The starting design was a nanobody of 124 residues whose three complementarity-determining regions (CDRs) lay against a largely helical face of the terminase small subunit from Mycobacteriales. Residues are numbered sequentially along each chain shown, not by an antibody scheme.

Target sequence, possibly one domain of the protein: MPRGLGTEGQKLWKGIVGEFDLGAEPHKVRILSDACATADVIKRLDDAARKAPLTVKGSMGQEVINPLIAQAQTARGQLAQLLGRLNFAGQDDD

Starting nanobody: QVQLQESGGGLVQAGGSLRLSCTVSGRTSKVNVDGWFRQAAGKGREFVAAMLVLIDITYHTDSVKGRFTISKDSAKNTMYLQMNSLKPEDTAVYYCAHGPASGPLYYESDYRNWGQGTQVTVSS

Predicted starting complex, target first:
């Protein structure tokens, strides 16, 4: 398990390696490591967004959506792409 | 065999709320995703929301963000879709779905098991 993973990253890592054998697939191990780190980033962004105002002041004084919320959505898209690259869907056919 | 059963659909006025439930039984894996899709009359089935079961990460399509919330109660093996501020365009048959947590999560092909659907009708 990669060092430095937080709670969400460790849960994802342990769940996937507990059910799928990646021993001969170093490229999927790297993809999984990135997915776990991305899950941690999402958690940190969500936690920060919950503590911060929903809106902040833009450059012209208007209220705009907090960038932490937008960044959390971008990271969710990245996680979905990484999970797609792991392609465990075929392993459930048996 | 994973089995899914939806409930909670019905008729509601625009601006109203409904909570859909999906009971999931027969899980054989902890690494999975549960989701909600909907199909309006004459249209294909489209993604609404999904939740990774192992970790607390949720996904919503843009048209429902801020109005719909996916959640779960693991003790009851039940997934929920809380639908607020309903609009006539939300009228559809809603399906819950289950699949492996290793696809992009947005497509029907990412899901292996489906409920029979529950009708939600939003009147103006």
């Amino acid at each position: 398990m990669p060092r430095g993973l937080g709670t969400e990253g460790q849960k994802l890592w342990k769940g996937i390696v507990g059910e799928f054998d990646l021993g001969a697939e170093p490229h999927k191990v790297r993809i999984l490591s990135d997915a776990c780190a991305t899950a941690d980033v999402i958690k940190r962004l969500d936690d920060a967004a919950r503590k911060a105002p929903l809106t902040v002041k833009g450059s012209m004084g208007q209220e705009v959506i907090n960038p932490l919320i937008a960044q959390a959505q971008t990271a969710r898209g990245q996680l979905a792409q990484l999970l797609g690259r792991l392609n465990f869907a075929g392993q459930d056919d048996d | 065999q994973v089995q899914l059963q939806e409930s909670g659909g019905g008729l509601v006025q625009a601006g109203g709320s409904l909570r859909l439930s999906c009971t999931v039984s027969g899980r054989t894996s902890k690494v999975n995703v549960d989701g909600w899709f909907r199909q309006a009359a004459g249209k294909g089935r489209e993604f609404v929301a999904a939740m990774l079961v192992l970790i607390d990460i949720t996904y919503h399509t843009d048209s429902v963000k801020g109005r719909f919330t996916i959640s779960k109660d693991s003790a009851k093996n039940t997934m929920y879709l809380q639908m607020n501020s309903l609009k006539p365009e939300d009228t559809a048959v809603y399906y819950c779905a289950h699949g492996p947590a290793s696809g992009p999560l947005y497509y029907e092909s990412d899901y292996r098991n489906w409920g029979q659907g529950t009708q939600v009708t939003v009147s103006s």

In CDR1, S29 and the backbone of K30 hydrogen-bonded to target E19, while V31 rested on target G15, I16 and F20. In CDR2, L54 and I55 lay against target K11 and L12, I57 against A39, I42 and L79, and L52 against L79 and L83. Binder T58 and Y59 hydrogen-bonded to target R76. In CDR3, S102 and R112 met the target loop around F88 and A89, and R112 formed a salt bridge with target D93.

All structures and binding outcomes here are computed predictions, with no measured affinities behind them. Each variant was compared with the parent sequence, meaning the best design up to that point.

## Variant 1: position 30

The first mutation was K to S at position 30 in CDR1, where the lysine had hydrogen-bonded through its backbone to target E19. The variant underperformed in silico by a wide margin and was discarded.

No reliable binding mode emerged. Serine can make the same backbone bond, so the contacts do not explain the loss. Lysine may have helped through its positive charge near the glutamate, or by supporting the shape of the loop.

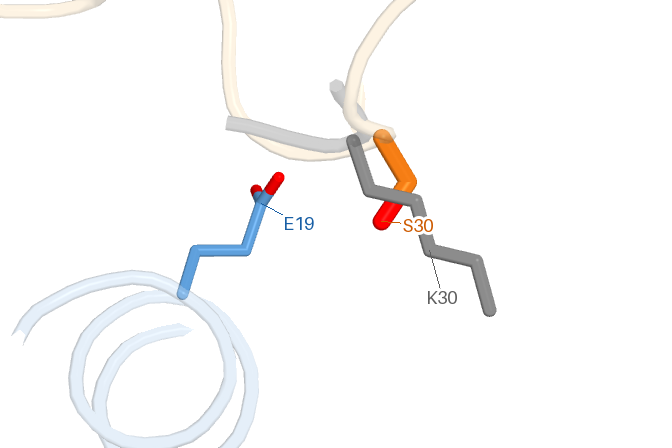
K to S at position 30 near target E19, overlaid on the parent's pose, with the old side chain gray, the new one orange and target residues blue. Each close-up shows one of several predicted models, with close polar atoms joined by dashes; the text counts only contacts that most of the models share.

## Variant 2: positions 30, 59 and 100

This variant combined K to R at position 30, Y to K at position 59 and P to F at position 100. Binder K30 had bonded to target E19, Y59 had leaned on target R76 and A80 while bonding to the R76 backbone, and P100 had grazed target A89 and D92. The result was expected to be a much weaker binder.

It could not be placed on the target with confidence. Replacing an aromatic ring with a positive charge beside an arginine was a plausible liability, though any of the mutations could have been responsible.

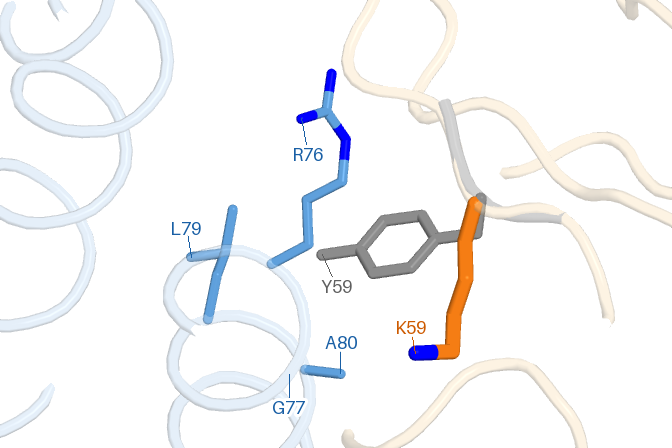
Y to K at position 59, overlaid on the parent's pose, with target R76, G77, L79 and A80.

## Variant 3: position 31

V to L at position 31 lengthened a CDR1 side chain that had rested on target G15, I16 and F20. In silico, the variant was level with the parent sequence, which was retained.

The leucine kept I16 and F20 and reached target F88, but left G15. One nonpolar contact had apparently been traded for another of similar value.

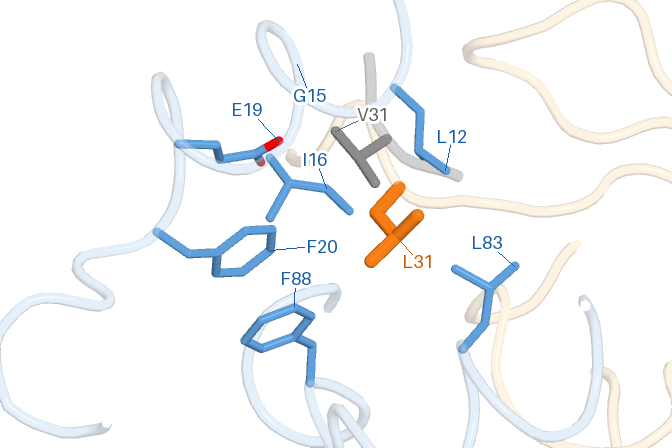
V to L at position 31, with target residues including G15, I16, F20 and F88.

## Variant 4: position 59

Y to F at position 59 removed the hydroxyl from the CDR2 ring that had touched target R76 and A80 and bonded to the R76 backbone. Predicted binding was essentially unchanged, and the tyrosine stayed.

Phenylalanine still lay against R76, without the hydrogen bond or the A80 contact. The bond therefore seemed to add little, perhaps because a polar group must give up water to form it.

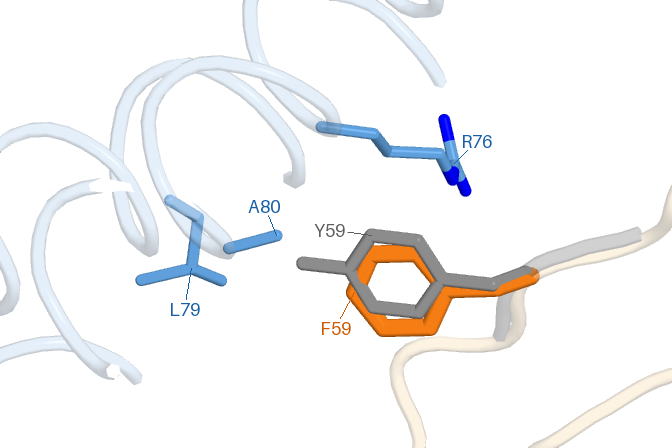
Y to F at position 59, with target R76, L79 and A80.

## Variant 5: positions 31, 55 and 104

The mutations were V to T at position 31, I to L at position 55 and P to T at position 104. Binder V31 had contacted target G15, I16 and F20, I55 had contacted K11 and L12, and P104 had skimmed A80 and G84. Together the changes underperformed badly in silico.

The modelled complex was too uncertain to interpret. Threonine may have put a hydroxyl into the nonpolar surroundings of position 31, and losing proline may have loosened CDR3, but no mutation could be judged individually.

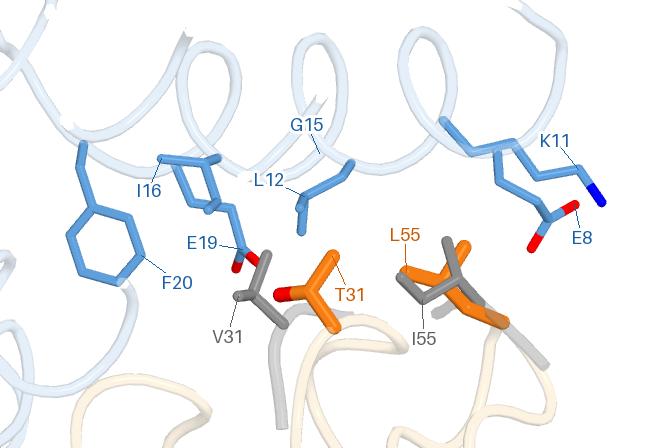
V to T at position 31 and I to L at position 55, overlaid on the parent's pose, with target residues including K11, L12, I16 and F20.

## Variant 6: positions 54, 57 and 102

Here the binder received L to Q at position 54, I to L at position 57 and S to D at position 102. Its L54 had covered target K11 and L12, I57 had nestled among A39, I42 and L79, and S102 had touched F88 and bonded to the A89 backbone. A far weaker binder was predicted, and the parent sequence stood.

No dependable pose was found. Two hydrophobic contacts had been altered and a negative charge added near an acidic target tail, leaving several possible causes.

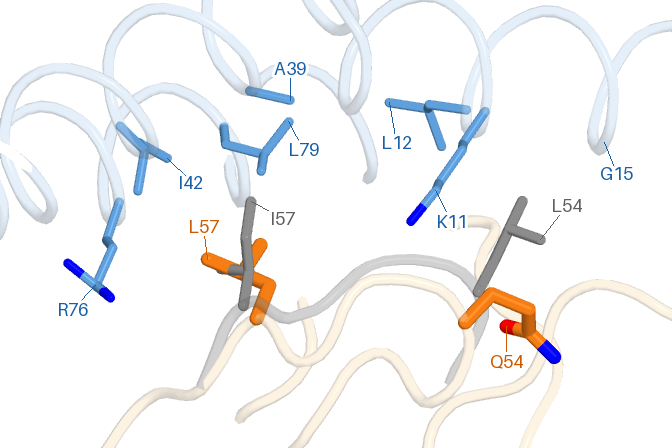
I to L at position 57 and L to Q at position 54, overlaid on the parent's pose, with target residues including K11, L12, A39, I42 and L79.

## Variant 7: positions 59, 101 and 102

Y to M at position 59 accompanied A to F at position 101 and S to F at position 102. Binder Y59 had engaged target R76 and A80, A101 had only brushed L83, and S102 had met F88 and A89. The combination neither outperformed nor underperformed in silico, and it was not kept.

Binder F101 now reached target L12, I16 and L83. However, M59 only grazed R76, F102 sat loosely by L83, G84 and N87, and binder L52 lost its contact with L83. Gains and losses probably cancelled.

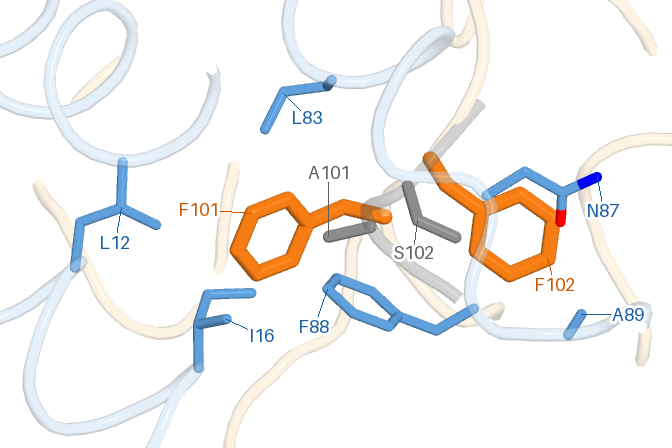
S to F at position 102 and A to F at position 101, with target residues including L12, I16, L83 and F88.

## Variant 8: position 55

I to Y at position 55 put an aromatic ring where the CDR2 isoleucine had met target K11 and L12. This variant was expected to be a much weaker binder and was dropped.

Its position on the target was unresolved. Tyrosine is long, rigid and polar at its tip, and it may not have fitted against this helix.

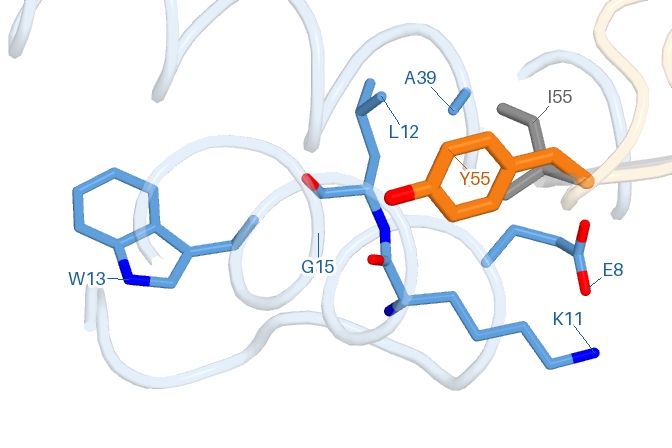
I to Y at position 55, overlaid on the parent's pose, with target residues including E8, K11, L12 and W13.

## Variant 9: positions 29, 56 and 104

This variant carried S to G at position 29, D to S at position 56 and P to I at position 104. Binder S29 had hydrogen-bonded to target E19, while D56 had lightly touched E8, and P104 had brushed A80 and G84. It underperformed the parent sequence in silico.

Again the binding mode was uncertain. Glycine has no hydroxyl to offer E19, and both gaining glycine and losing proline can make loops more flexible, but these effects could not be separated.

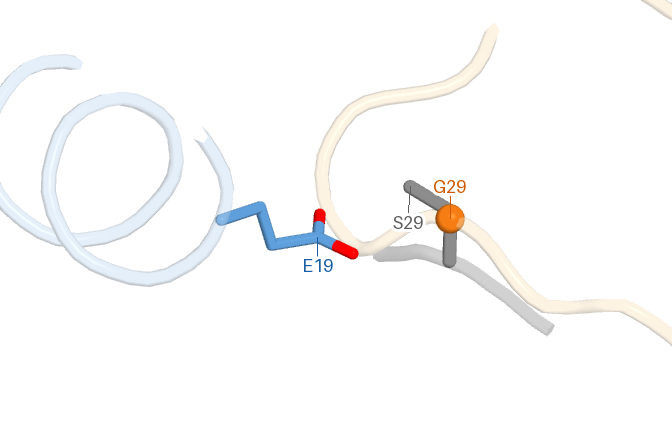
S to G at position 29, overlaid on the parent's pose, with target E19.

## Variant 10: position 106

Y to V at position 106 shortened a CDR3 residue that had only skimmed target G77 and A80. The variant was expected to bind about as well as the parent sequence, which remained in place.

Valine made no persistent contact, while binder I55 picked up target E8. The tyrosine had probably contributed little in this setting.

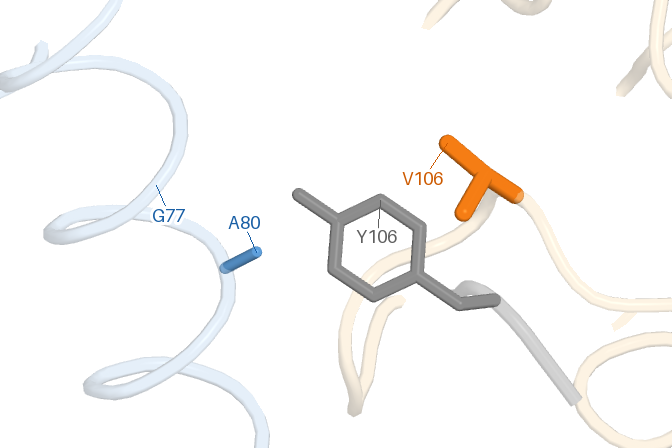
Y to V at position 106, with target G77 and A80.

## Variant 11: position 55

I to L at position 55, now made alone, shifted the branch point of the side chain lying on target K11 and L12. The variant outperformed in silico and became the parent sequence.

Leucine kept those contacts and extended to target E8. These residues line one side of a helix, where even glutamate and lysine offer nonpolar stems. Since isoleucine had reached E8 in variant 10 without benefit, leucine's overall fit probably mattered more than that contact. The failure of variant 5 now appeared to involve its other mutations.

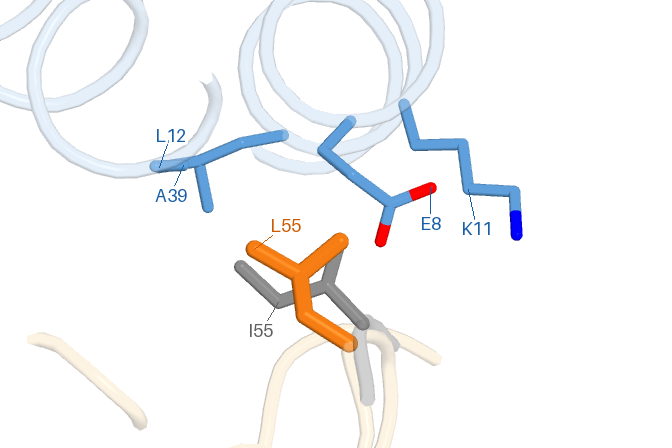
I to L at position 55, with target E8, K11, L12 and A39.

## Variant 12: positions 55, 104 and 105

L to I at position 55 was combined with P to V at position 104 and L to V at position 105. Binder L55 had spanned target E8, K11 and L12, P104 had grazed A80 and G84, and L105 had rested on A80. The expected result was a weaker binder, so none was adopted.

Isoleucine no longer reached E8, V104 made no lasting contact, and V105 only brushed A80. Binder Y106 also lost A80, although I57 gained L79. Reversing a favorable mutation likely explained some of the decline, and thinner coverage of A80 may have added to it.

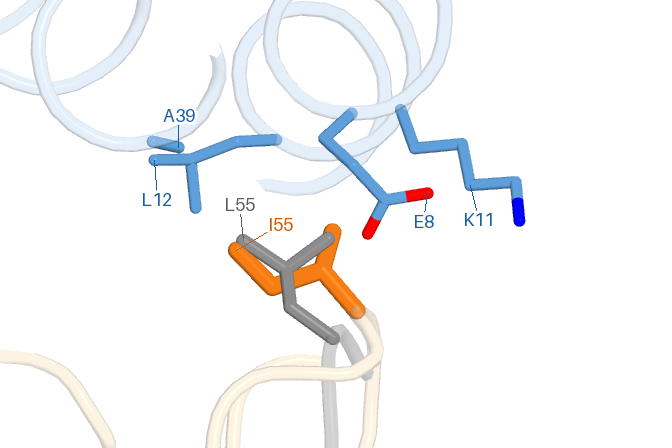
L to I at position 55, with target E8, K11, L12 and A39.

## Variant 13: position 54

L to Q at position 54 was made by itself, replacing a CDR2 leucine that had lain along target K11. Performance in silico fell far below that of the parent sequence.

No convincing complex was obtained. Glutamine is similar in size but ends in a polar amide, which suggested that the site needed nonpolar surface. This mutation might also have sufficed to undermine variant 6.

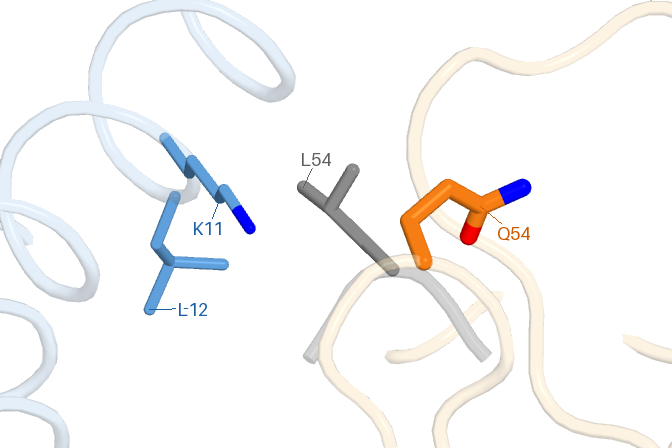
L to Q at position 54, overlaid on the parent's pose, with target K11 and L12.

## Variant 14: position 59

Y to W at position 59 enlarged the ring that had contacted target R76 and A80 and bonded to the R76 backbone. The variant was expected to be a stronger binder and was carried forward as the parent sequence.

Tryptophan preserved these interactions and added target L79, which binder I57 also contacted. Because phenylalanine had lost the hydrogen bond at no evident cost, the gain probably came from the broader ring covering more of the helix.

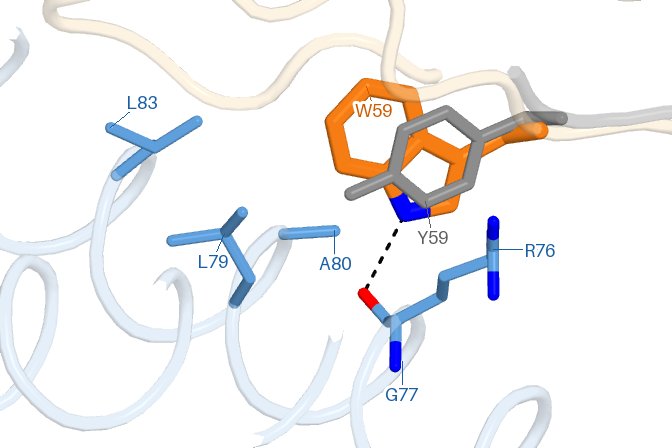
Y to W at position 59, with target R76, G77, L79, A80 and L83.

## Variant 15: positions 55, 101 and 103

The mutations were L to Y at position 55, A to H at position 101 and G to Q at position 103. Binder L55 had contacted target E8 and K11, A101 had brushed I16 and L83, and G103 had skimmed L83 and G84. In silico the variant underperformed severely, and it was set aside.

It lacked a trustworthy pose. Tyrosine at 55 had been very unfavorable alone in variant 8 and was the likeliest cause, so little could be learned about the CDR3 changes.

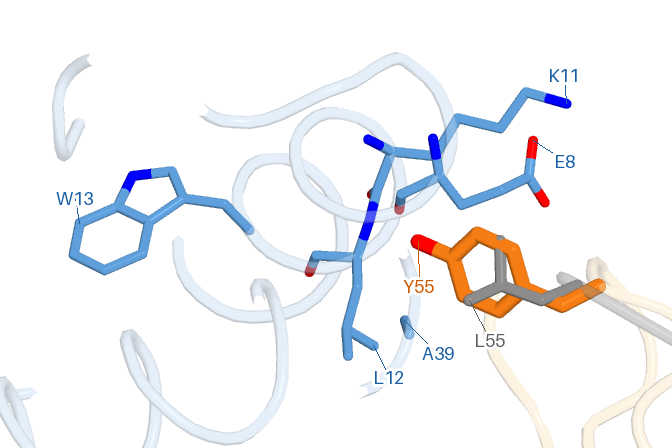
L to Y at position 55, overlaid on the parent's pose, with target residues including E8, K11 and L12.

## Variant 16: position 31

V to L at position 31 recurred in a parent sequence that now carried L55 and W59. Here the valine had touched target G15, I16 and E19. The variant was predicted to be a weaker binder, and valine was retained.

Leucine contacted I16 and F20 but left G15 and E19, this time without reaching F88. That missing compensation may explain why a previously neutral mutation had become costly.

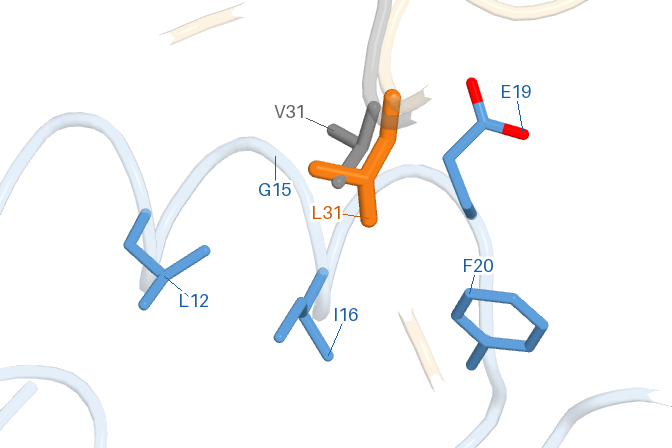
V to L at position 31, with target L12, G15, I16, E19 and F20.

## Variant 17: positions 100, 101 and 103

CDR3 received P to I at position 100, A to V at position 101 and G to H at position 103. The old residues had made only glancing contacts: P100 with target F20 and A89, A101 with I16 and L83, and G103 with L83 and G84. This combination outperformed in silico and became the parent sequence.

Binder I100 settled against target F20, and V101 against I16 and L83, while H103 remained lightly engaged with L83, G84 and N87. Better filling of a hydrophobic patch was the likely reason, although no single mutation could be credited.

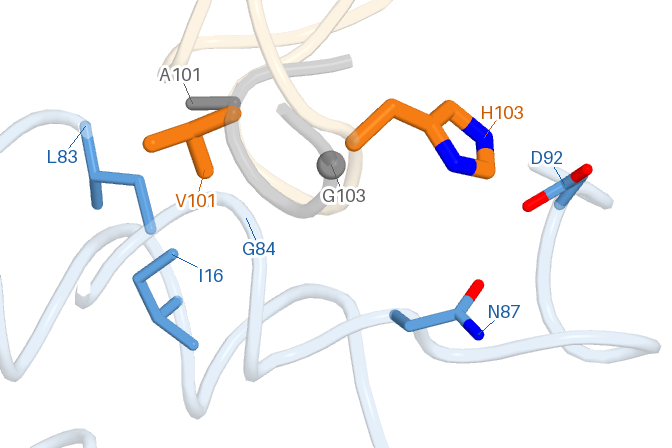
A to V at position 101 and G to H at position 103, with target I16, L83, G84, N87 and D92.

## Variant 18: position 29

S to T at position 29 added a methyl group to the CDR1 residue that had hydrogen-bonded to target E19. The variant matched the parent sequence in silico and was not adopted.

Threonine made the same bond, suggesting that either small hydroxyl side chain could serve.

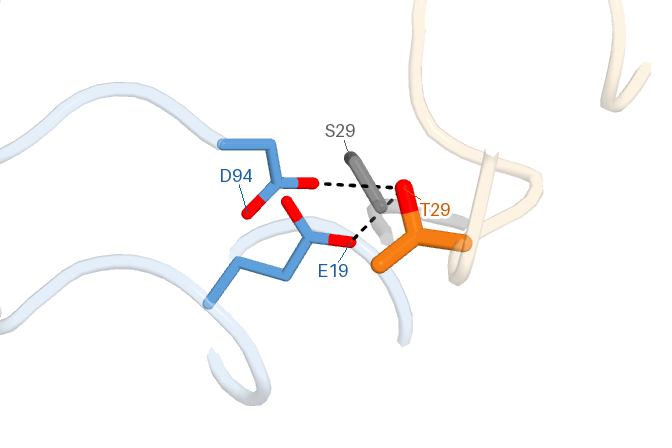
S to T at position 29, with target E19 and D94.

## Variant 19: position 55

L to P at position 55 replaced the leucine lying across target E8, K11 and L12. A far weaker binder was expected, and the parent sequence was kept.

The binder could not be positioned reliably. Proline has less reach, lacks a backbone NH and restricts the chain, so it may have both lost contacts and distorted CDR2.

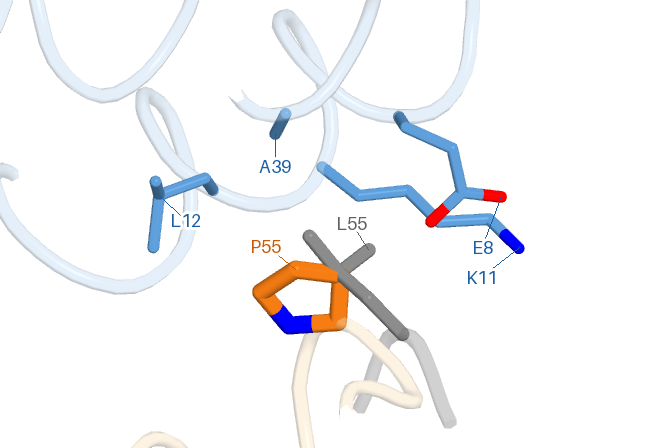
L to P at position 55, overlaid on the parent's pose, with target E8, K11, L12 and A39.

## The resulting design

Variant 17 was the best overall, carrying L55, W59, I100, V101 and H103 in place of the starting residues. It far outperformed the starting design in silico, and its interface was predicted with confidence.

Final nanobody: QVQLQESGGGLVQAGGSLRLSCTVSGRTSKVNVDGWFRQAAGKGREFVAAMLVLLDITWHTDSVKGRFTISKDSAKNTMYLQMNSLKPEDTAVYYCAHGIVSHPLYYESDYRNWGQGTQVTVSS

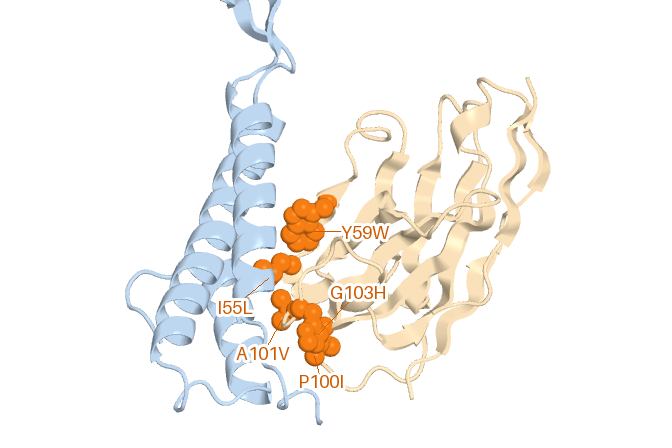
The whole final complex, with the target pale blue, the binder pale orange and side chains that differ from the start as orange spheres.

The predictions favored close nonpolar coverage of the target's helices. In CDR2, this meant leucines at binder positions 54 and 55 against the helix bearing target E8, K11 and L12, and tryptophan at 59 across R76, L79 and A80. Between them, binder I57 met target A39, I42 and L79, though it was never varied alone. In CDR3, branched hydrophobic residues at 100 and 101, introduced together with H103, covered target F20, I16 and L83, while binder P104, L105 and Y106 lay over G84 and A80.

In CDR1, the models favored compact valine at 31 against target G15 and I16, lysine at 30, and serine or threonine at 29 for bonding to E19. Polar contacts completed the interface: binder T58 with target R76, S102 with the N87 backbone, and R112 with D92.

The clearest changes to avoid, by these predictions, were serine at binder position 30, polar glutamine at 54, and tyrosine or proline at 55. Leucine at 31 offered nothing and could be harmful, so added bulk was favored only where it suited the shape of the neighboring target surface.